Interviewer: The target is a DUF2195 family protein from the Brucella/Ochrobactrum group: MFRLIYGVVLTASFCGVAGAEDVGGVVFENKLAECVTVTGESAVLKANAITVKTHFRLNRPIGDCGCFSARAIYTSSVTIERVQEMLQQGIIPINKDAVKTLVLASEASLAGNRKINVQLTCARPT

The starting design is this 66-residue minibinder: NPSPSIKRRIYIRFLRRLVRYFERQGNRRKARKLESLIEIIEDDPDMDDEHIEELMFSFFQNILRQ

Modelled complex:
Amino acid sequence: MFRLIYGVVLTASFCGVAGAEDVGGVVFENKLAECVTVTGESAVLKANAITVKTHFRLNRPIGDCGCFSARAIYTSSVTIERVQEMLQQGIIPINKDAVKTLVLASEASLAGNRKINVQLTCARPT
Amino acid sequence: NPSPSIKRRIYIRFLRRLVRYFERQGNRRKARKLESLIEIIEDDPDMDDEHIEELMFSFFQNILRQ
């Protein structure tokens, strides 16, 4: 009974929110997953920038995840010739549920058709 | 502090002035980046002032490095 389900679960094993791959694909690396749930919509091209509408659901204060403030940093990157290249970085207050548009690349050509990794971590104390 | 709608209008007006400045200088790349930023803000009427400030700061750092 449960053994048939195990085979299906193994093929769907992926940690992170998998959106539709419309614009080279976006993968979230949520280091604060015990505190905040991050869900991205499909990335879109706005003029020359790549953006993603992102839903943040706060389950616990991010201080419980080791942050010294309610601020987080997102960093978007691509891998080029085995080197991780940063595209965009920004500071996000995560003190309540929110929907925020994140800029992943200020120029779409910087990402090419590559998969964009978005890492979410604690901001430095200020 | 200005109200949220007033700050938003001030930010968009400032960004439009920067677009015109870079166009007059012949710097189409910087002007296009700022046009993209304006479009991102205008397409999201619910974007709060703090989020707009975060986007502006990020774009200015990118522009100043070039």
């Amino acid at each position: 009974m449960f053994r048939l389900i195990y085979g299906v679960v193994l093929t769907a094993s992926f940690c992170g929110v998998a959106g539709a791959e419309d614009v080279g694909g976006v993968v979230f690396e949520n280091k604060l997953a015990e505190c905040v749930t991050v869900t991205g919509e499909s990335a879109v091209l706005k003029a020359n920038a790549i953006t993603v509408k992102t839903h943040f659901r706060l389950n616990r204060p991010i201080g419980d995840c080791g942050c010294f403030s309610a601020r987080a940093i997102y960093t978007s990157s691509v891998t080029i010739e085995r080197v991780q290249e940063m595209l965009q970085q920004g500071i996000i207050p995560i003190n309540k549920d929110a929907v925020k548009t994140l800029v992943l690349a200020s120029e779409a050509s910087l990402a090419g058709n590559r998969k964009i990794n978005v890492q979410l971590t604690c901001a430095r104390p200020t | 502090n200005p109200s949220p709608s007033i700050k938003r209008r001030i930010y968009i007006r400032f960004l439009r002035r920067l677009v015109r400045y870079f166009e007059r200088q012949g710097n189409r790349r910087k002007a296009r980046k700022l046009e993209s930023l304006i479009e991102i803000i205008e397409d999201d009427p619910d974007m709060d002032d703090e989020h707009i400030e975060e986007l502006m700061f990020s774009f200015f750092q990118n522009i100043l490095r070039q």

Where do they meet?

Designer: Mostly on the target's strands, where nonpolar I91 and V103 lie among polar residues such as K46, Q88, K100 and T101, with S106 and E107 in a loop. The binder presents its second and third helices. Every structure and binding effect here is computed, and none is measured.

Interviewer: In the first round, do the binder replacements K33G, E39M and S58T impair binding?

Designer: No, predicted binding is about the same, so we keep the start. G33 loses the salt bridge to target E107, and T58 loses the hydrogen bonds to target Q88 and Q89. M39 packs against target A47 as well as K46, which might compensate.

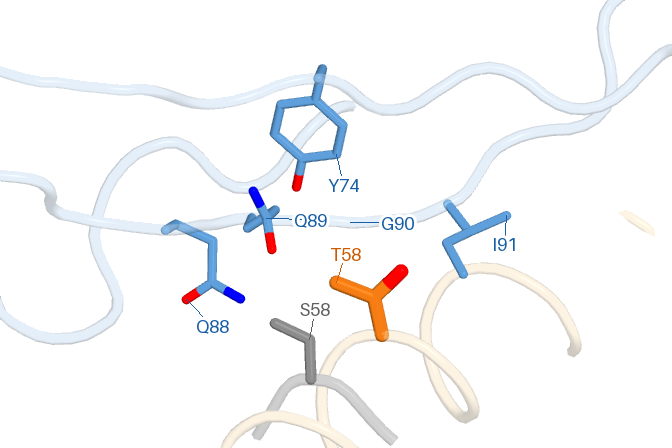
S58T near target Q88, Q89 and G90, with the old side chain gray, the new one orange and target residues blue. These views use one predicted model apiece and draw its polar contacts as dashes; the discussion ignores those that don't recur across predictions.

Interviewer: Are I40D, E54M and S58T expected to increase affinity?

Designer: No, a decrease is expected, and no reliable bound structure emerges. Binder I40 normally rests against target K46 and T51. A charge may suit that spot poorly, but the replacements at 54 and 58 could also contribute.

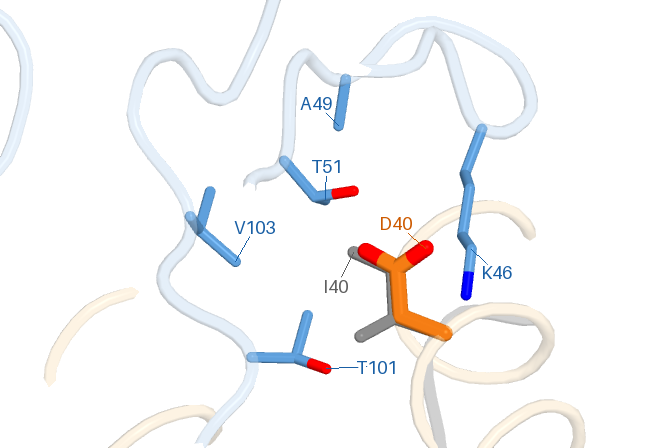
I40D near target K46 and T51, overlaid on the earlier design's pose.

Interviewer: Should I expect H51A, L55I and F59L to boost binding?

Designer: No, expect a decline, again with uncertain placement. In the start, H51 lies against target K100 and T101, L55 against V103, and F59 against V103 and S106. Shrinking or reshaping all three plausibly spoils the third helix's fit.

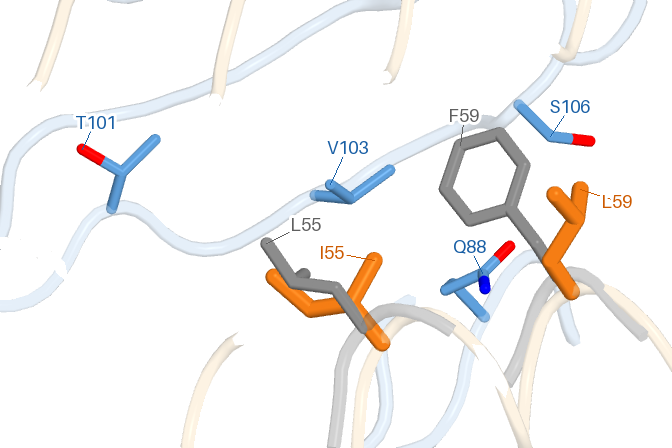
F59L and L55I near target V103 and S106, overlaid on the earlier design's pose.

Interviewer: Should D44E be considered a gain-of-binding replacement?

Designer: Yes, the predicted gain is large, making this the best design so far. D44, in the loop between the two helices, only grazes target T101. Glutamate carries the same charge one carbon farther, apparently enough to hydrogen-bond to T101. Binder N62 also gains a hydrogen bond to target Q88.

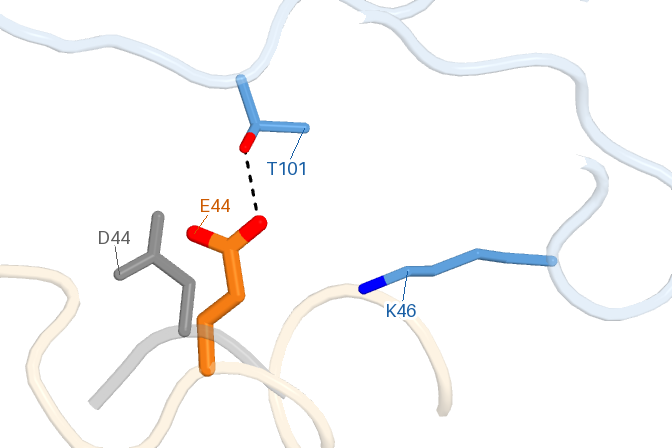
D44E beside target K46 and T101.

Interviewer: Does adding L34V, S58N and F60L gain or lose affinity?

Designer: It gains predicted affinity, and all three carry forward. On the third helix, N58 exchanges serine's hydrogen bonds to target Q88 and Q89 for packing on G90 and I91 and a bond to I91's backbone, a natural partner for an amide. Binder N62 shifts its bonding from target Q88 and S106 to Q89's backbone. Positions 34 and 60 make no lasting target contact, though they could matter through the fold.

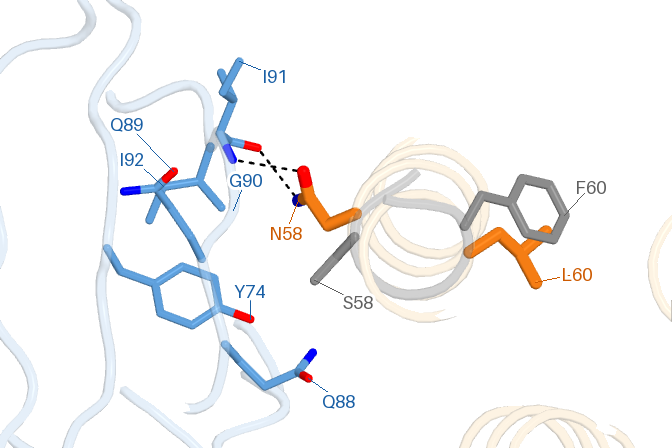
S58N and F60L, with target Q88, Q89, G90 and I91.

Interviewer: Do K33W and H51L impair binding?

Designer: Yes, severely in the prediction, which cannot place the binder with confidence. Tryptophan cannot reproduce K33's salt bridge to target E107, and leucine lacks the polar ring that H51 sets beside target K100 and T101. Either could be responsible.

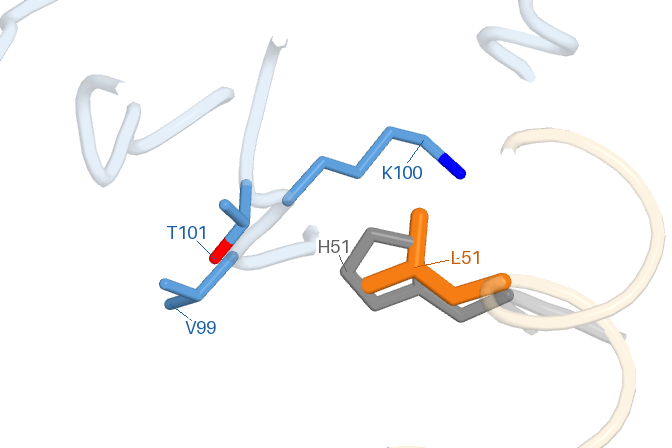
H51L near target K100 and T101, overlaid on the earlier design's pose.

Interviewer: Is E44W expected to increase affinity?

Designer: No, a large decrease is expected. Tryptophan lies against target K53 and V99, giving up glutamate's packing and hydrogen bond with T101. Together with D44E, this suggests the loop needs a polar group that reaches T101.

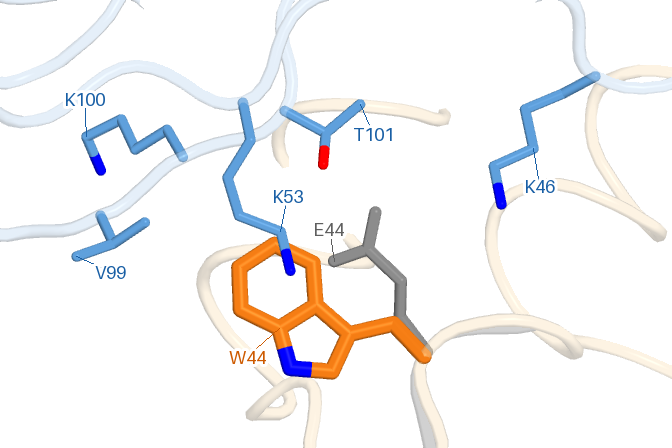
E44W among target K53, V99 and T101.

Interviewer: Should I expect a boost from R29E, S36M and I40D?

Designer: No, expect a steep decline, with no dependable pose. All three sit on the second helix. R29 forms a salt bridge with target E107, which glutamate would tend to repel. Methionine lacks the hydroxyl that suits S36's bond to the target's N48 backbone, and I40 again gives way to a charge. Their effects cannot be separated.

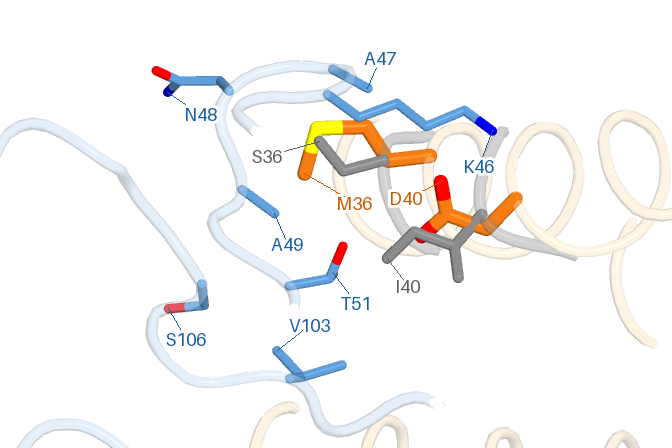
S36M and I40D near target K46, N48 and T51.

Interviewer: Do K33R and N58D make a gain-of-binding variant?

Designer: No, it loses heavily in predicted binding, and the contacts do little to explain why. R33 keeps the salt bridge to target E107 and adds a hydrogen bond to S106. D58 still bonds to the target's I91 backbone, though it stops packing on that residue. A charge may be costly against this strand.

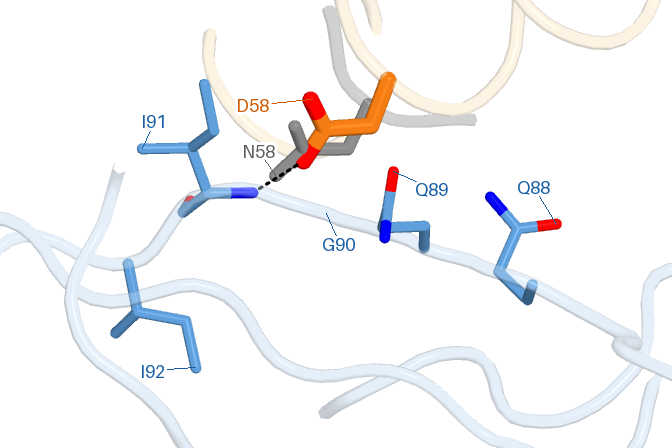
N58D beside target G90 and I91.

Interviewer: Compared with the best design so far, does D43L gain or lose affinity?

Designer: It loses predicted affinity. Leucine, late in the second helix, still touches target K46 but cannot form aspartate's salt bridge, which probably accounts for the loss. Binder S36 also moves its backbone partner from target N48 to A47.

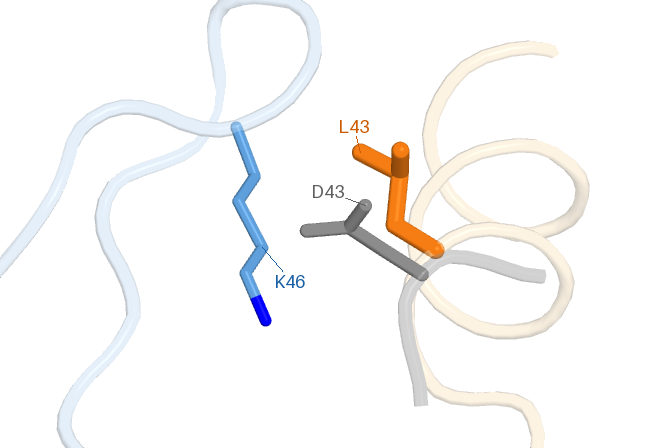
D43L beside target K46.

Interviewer: Do I40A, H51G and N62G impair binding?

Designer: Yes, predicted binding is greatly impaired, and the placement is unreliable. They remove side chains that pack against target K46 and T51, K100 and T101, and Q88, respectively. The glycines may also loosen the third helix.

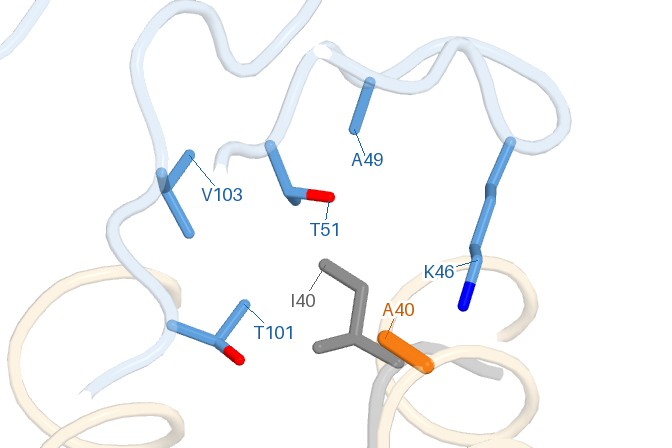
I40A near target K46 and T51, overlaid on the earlier design's pose.

Interviewer: Is H51Y expected to raise affinity?

Designer: No, a sharp decrease is expected. Tyrosine retains the contact with target K100 and the bond to T101's backbone, but no longer packs on T101. Binder E54 also loses a salt bridge to K100. The larger ring may disturb the fit here.

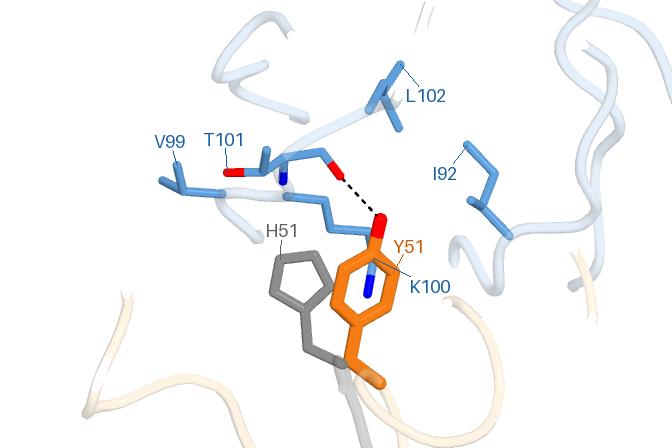
H51Y beside target V99, K100 and T101.

Interviewer: Should I expect K33Q and L55M to boost binding?

Designer: Yes, a boost is likely, and both join the best design so far. Q33 replaces the salt bridge with hydrogen bonds to target S106 and E107. Where L55 now only brushes the target, the longer, flexible methionine packs on V103. Either or both may help.

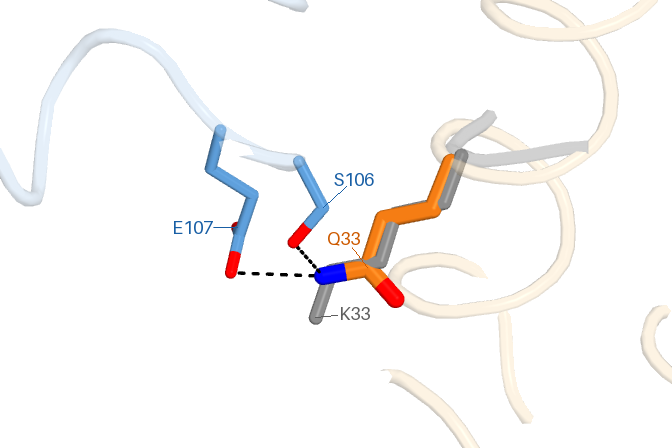
K33Q beside target S106 and E107.

Interviewer: Should R32Y, H51Q and F59M count as a gain of binding?

Designer: No, the predicted loss is large. Y32 gains packing on target N48, and M59 keeps phenylalanine's partners, V103 and S106. But Q51 loses the contacts with target K100 and T101 and merely skims V99, while binder Q33 stops packing on E107. Position 51 is a suspect, without being isolated.

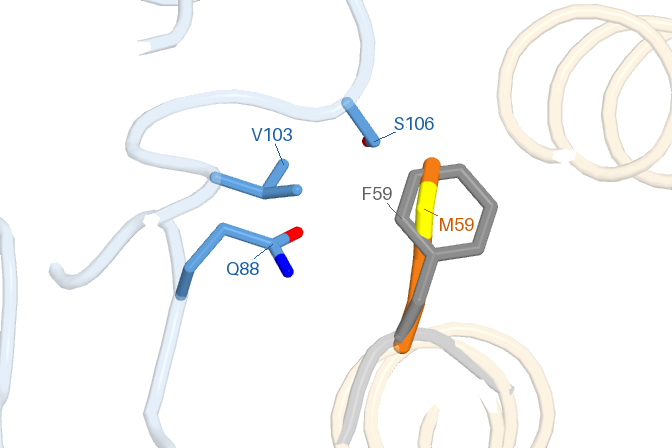
F59M near target Q88, V103 and S106.

Interviewer: Do D48E, H51D and E54L gain or lose affinity?

Designer: They gain predicted affinity, and all are kept. In the loop, E48 reaches target K96 for a salt bridge that D48 lacks. D51 gives up histidine's T101 contacts but takes over the K100 salt bridge from E54, while L54 packs on nonpolar target I91 and P93. That division of labor looks chemically sensible, though none earns the credit alone. Some contacts vanish, including binder Q33's hydrogen bond to target E107.

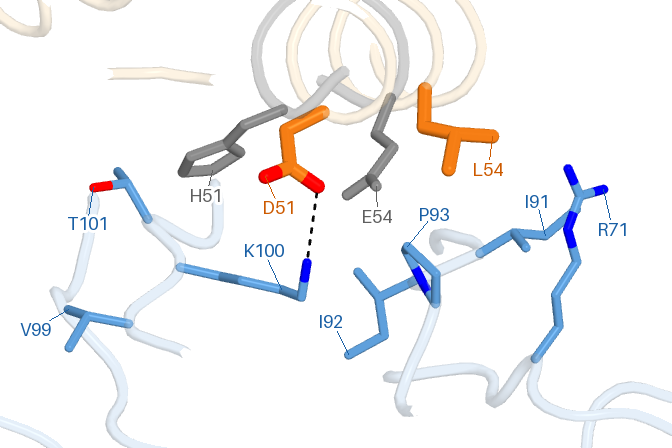
E54L and H51D near target I91, P93 and K100.

Interviewer: Do L18V, Q61A and N62V impair binding?

Designer: Yes, binding is predicted to weaken. V62 still touches target Q88 but loses asparagine's hydrogen bond to it. Positions 18 and 61 have no persistent target contact before or after, although effects on the fold remain possible.

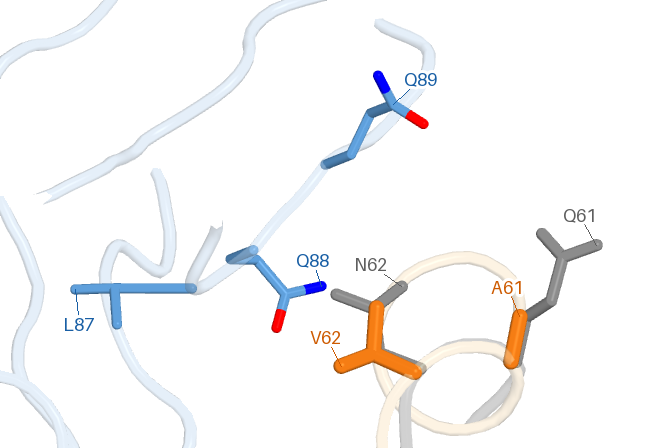
N62V and Q61A near target L87, Q88 and Q89.

Interviewer: Is Q33G expected to increase affinity?

Designer: No, a large decrease is expected. Glycine loses the hydrogen bond and packing with target S106 and may destabilize the second helix. Yet glycine here is tolerated in the first round, alongside other replacements, so its cost seems to depend on the surrounding design.

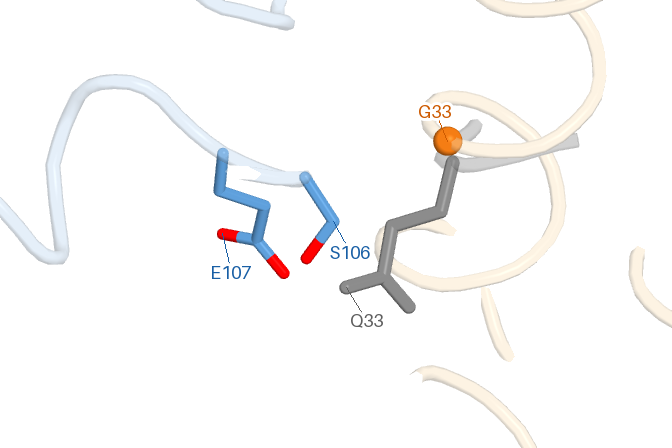
Q33G beside target S106 and E107.

Interviewer: Which design is best overall?

Designer: The one carrying K33Q, L34V, D44E, D48E, H51D, E54L, L55M, S58N and F60L. Its predicted binding is far better than the start's, and its interface is modelled with confidence: NPSPSIKRRIYIRFLRRLVRYFERQGNRRKARQVESLIEIIEDEPDMEDEDIELMMFNFLQNILRQ

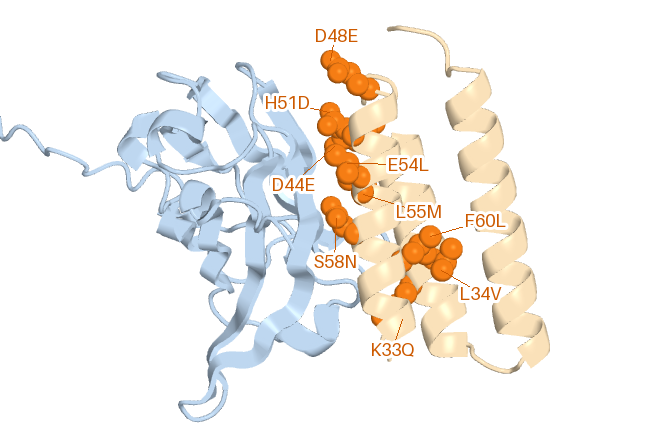
The final complex, with the target pale blue, the binder pale orange and side chains differing from the start as orange spheres.

Interviewer: What does this target want from a binder?

Designer: The predictions favor acidic residues facing its lysines: binder D43 at K46, E48 at K96 and D51 at K100, with binder R29 opposite target E107. They favor nonpolar packing from binder I40 on K46 and T51, L54 on I91 and P93, and M55 and F59 around V103. Well-placed hydrogen bonds complete the interface: binder E44 to T101, Q33 to S106, S36 to N48's backbone, N58 to I91's backbone and N62 to Q88.

Single replacements give the clearest evidence, favoring glutamate at 44 and arguing against tryptophan there, leucine at 43, tyrosine at 51 and, in the final design, glycine at 33. Combined replacements caution more tentatively against shrinking or charging I40, putting an acid at 29 or 58, and removing the amide at 62.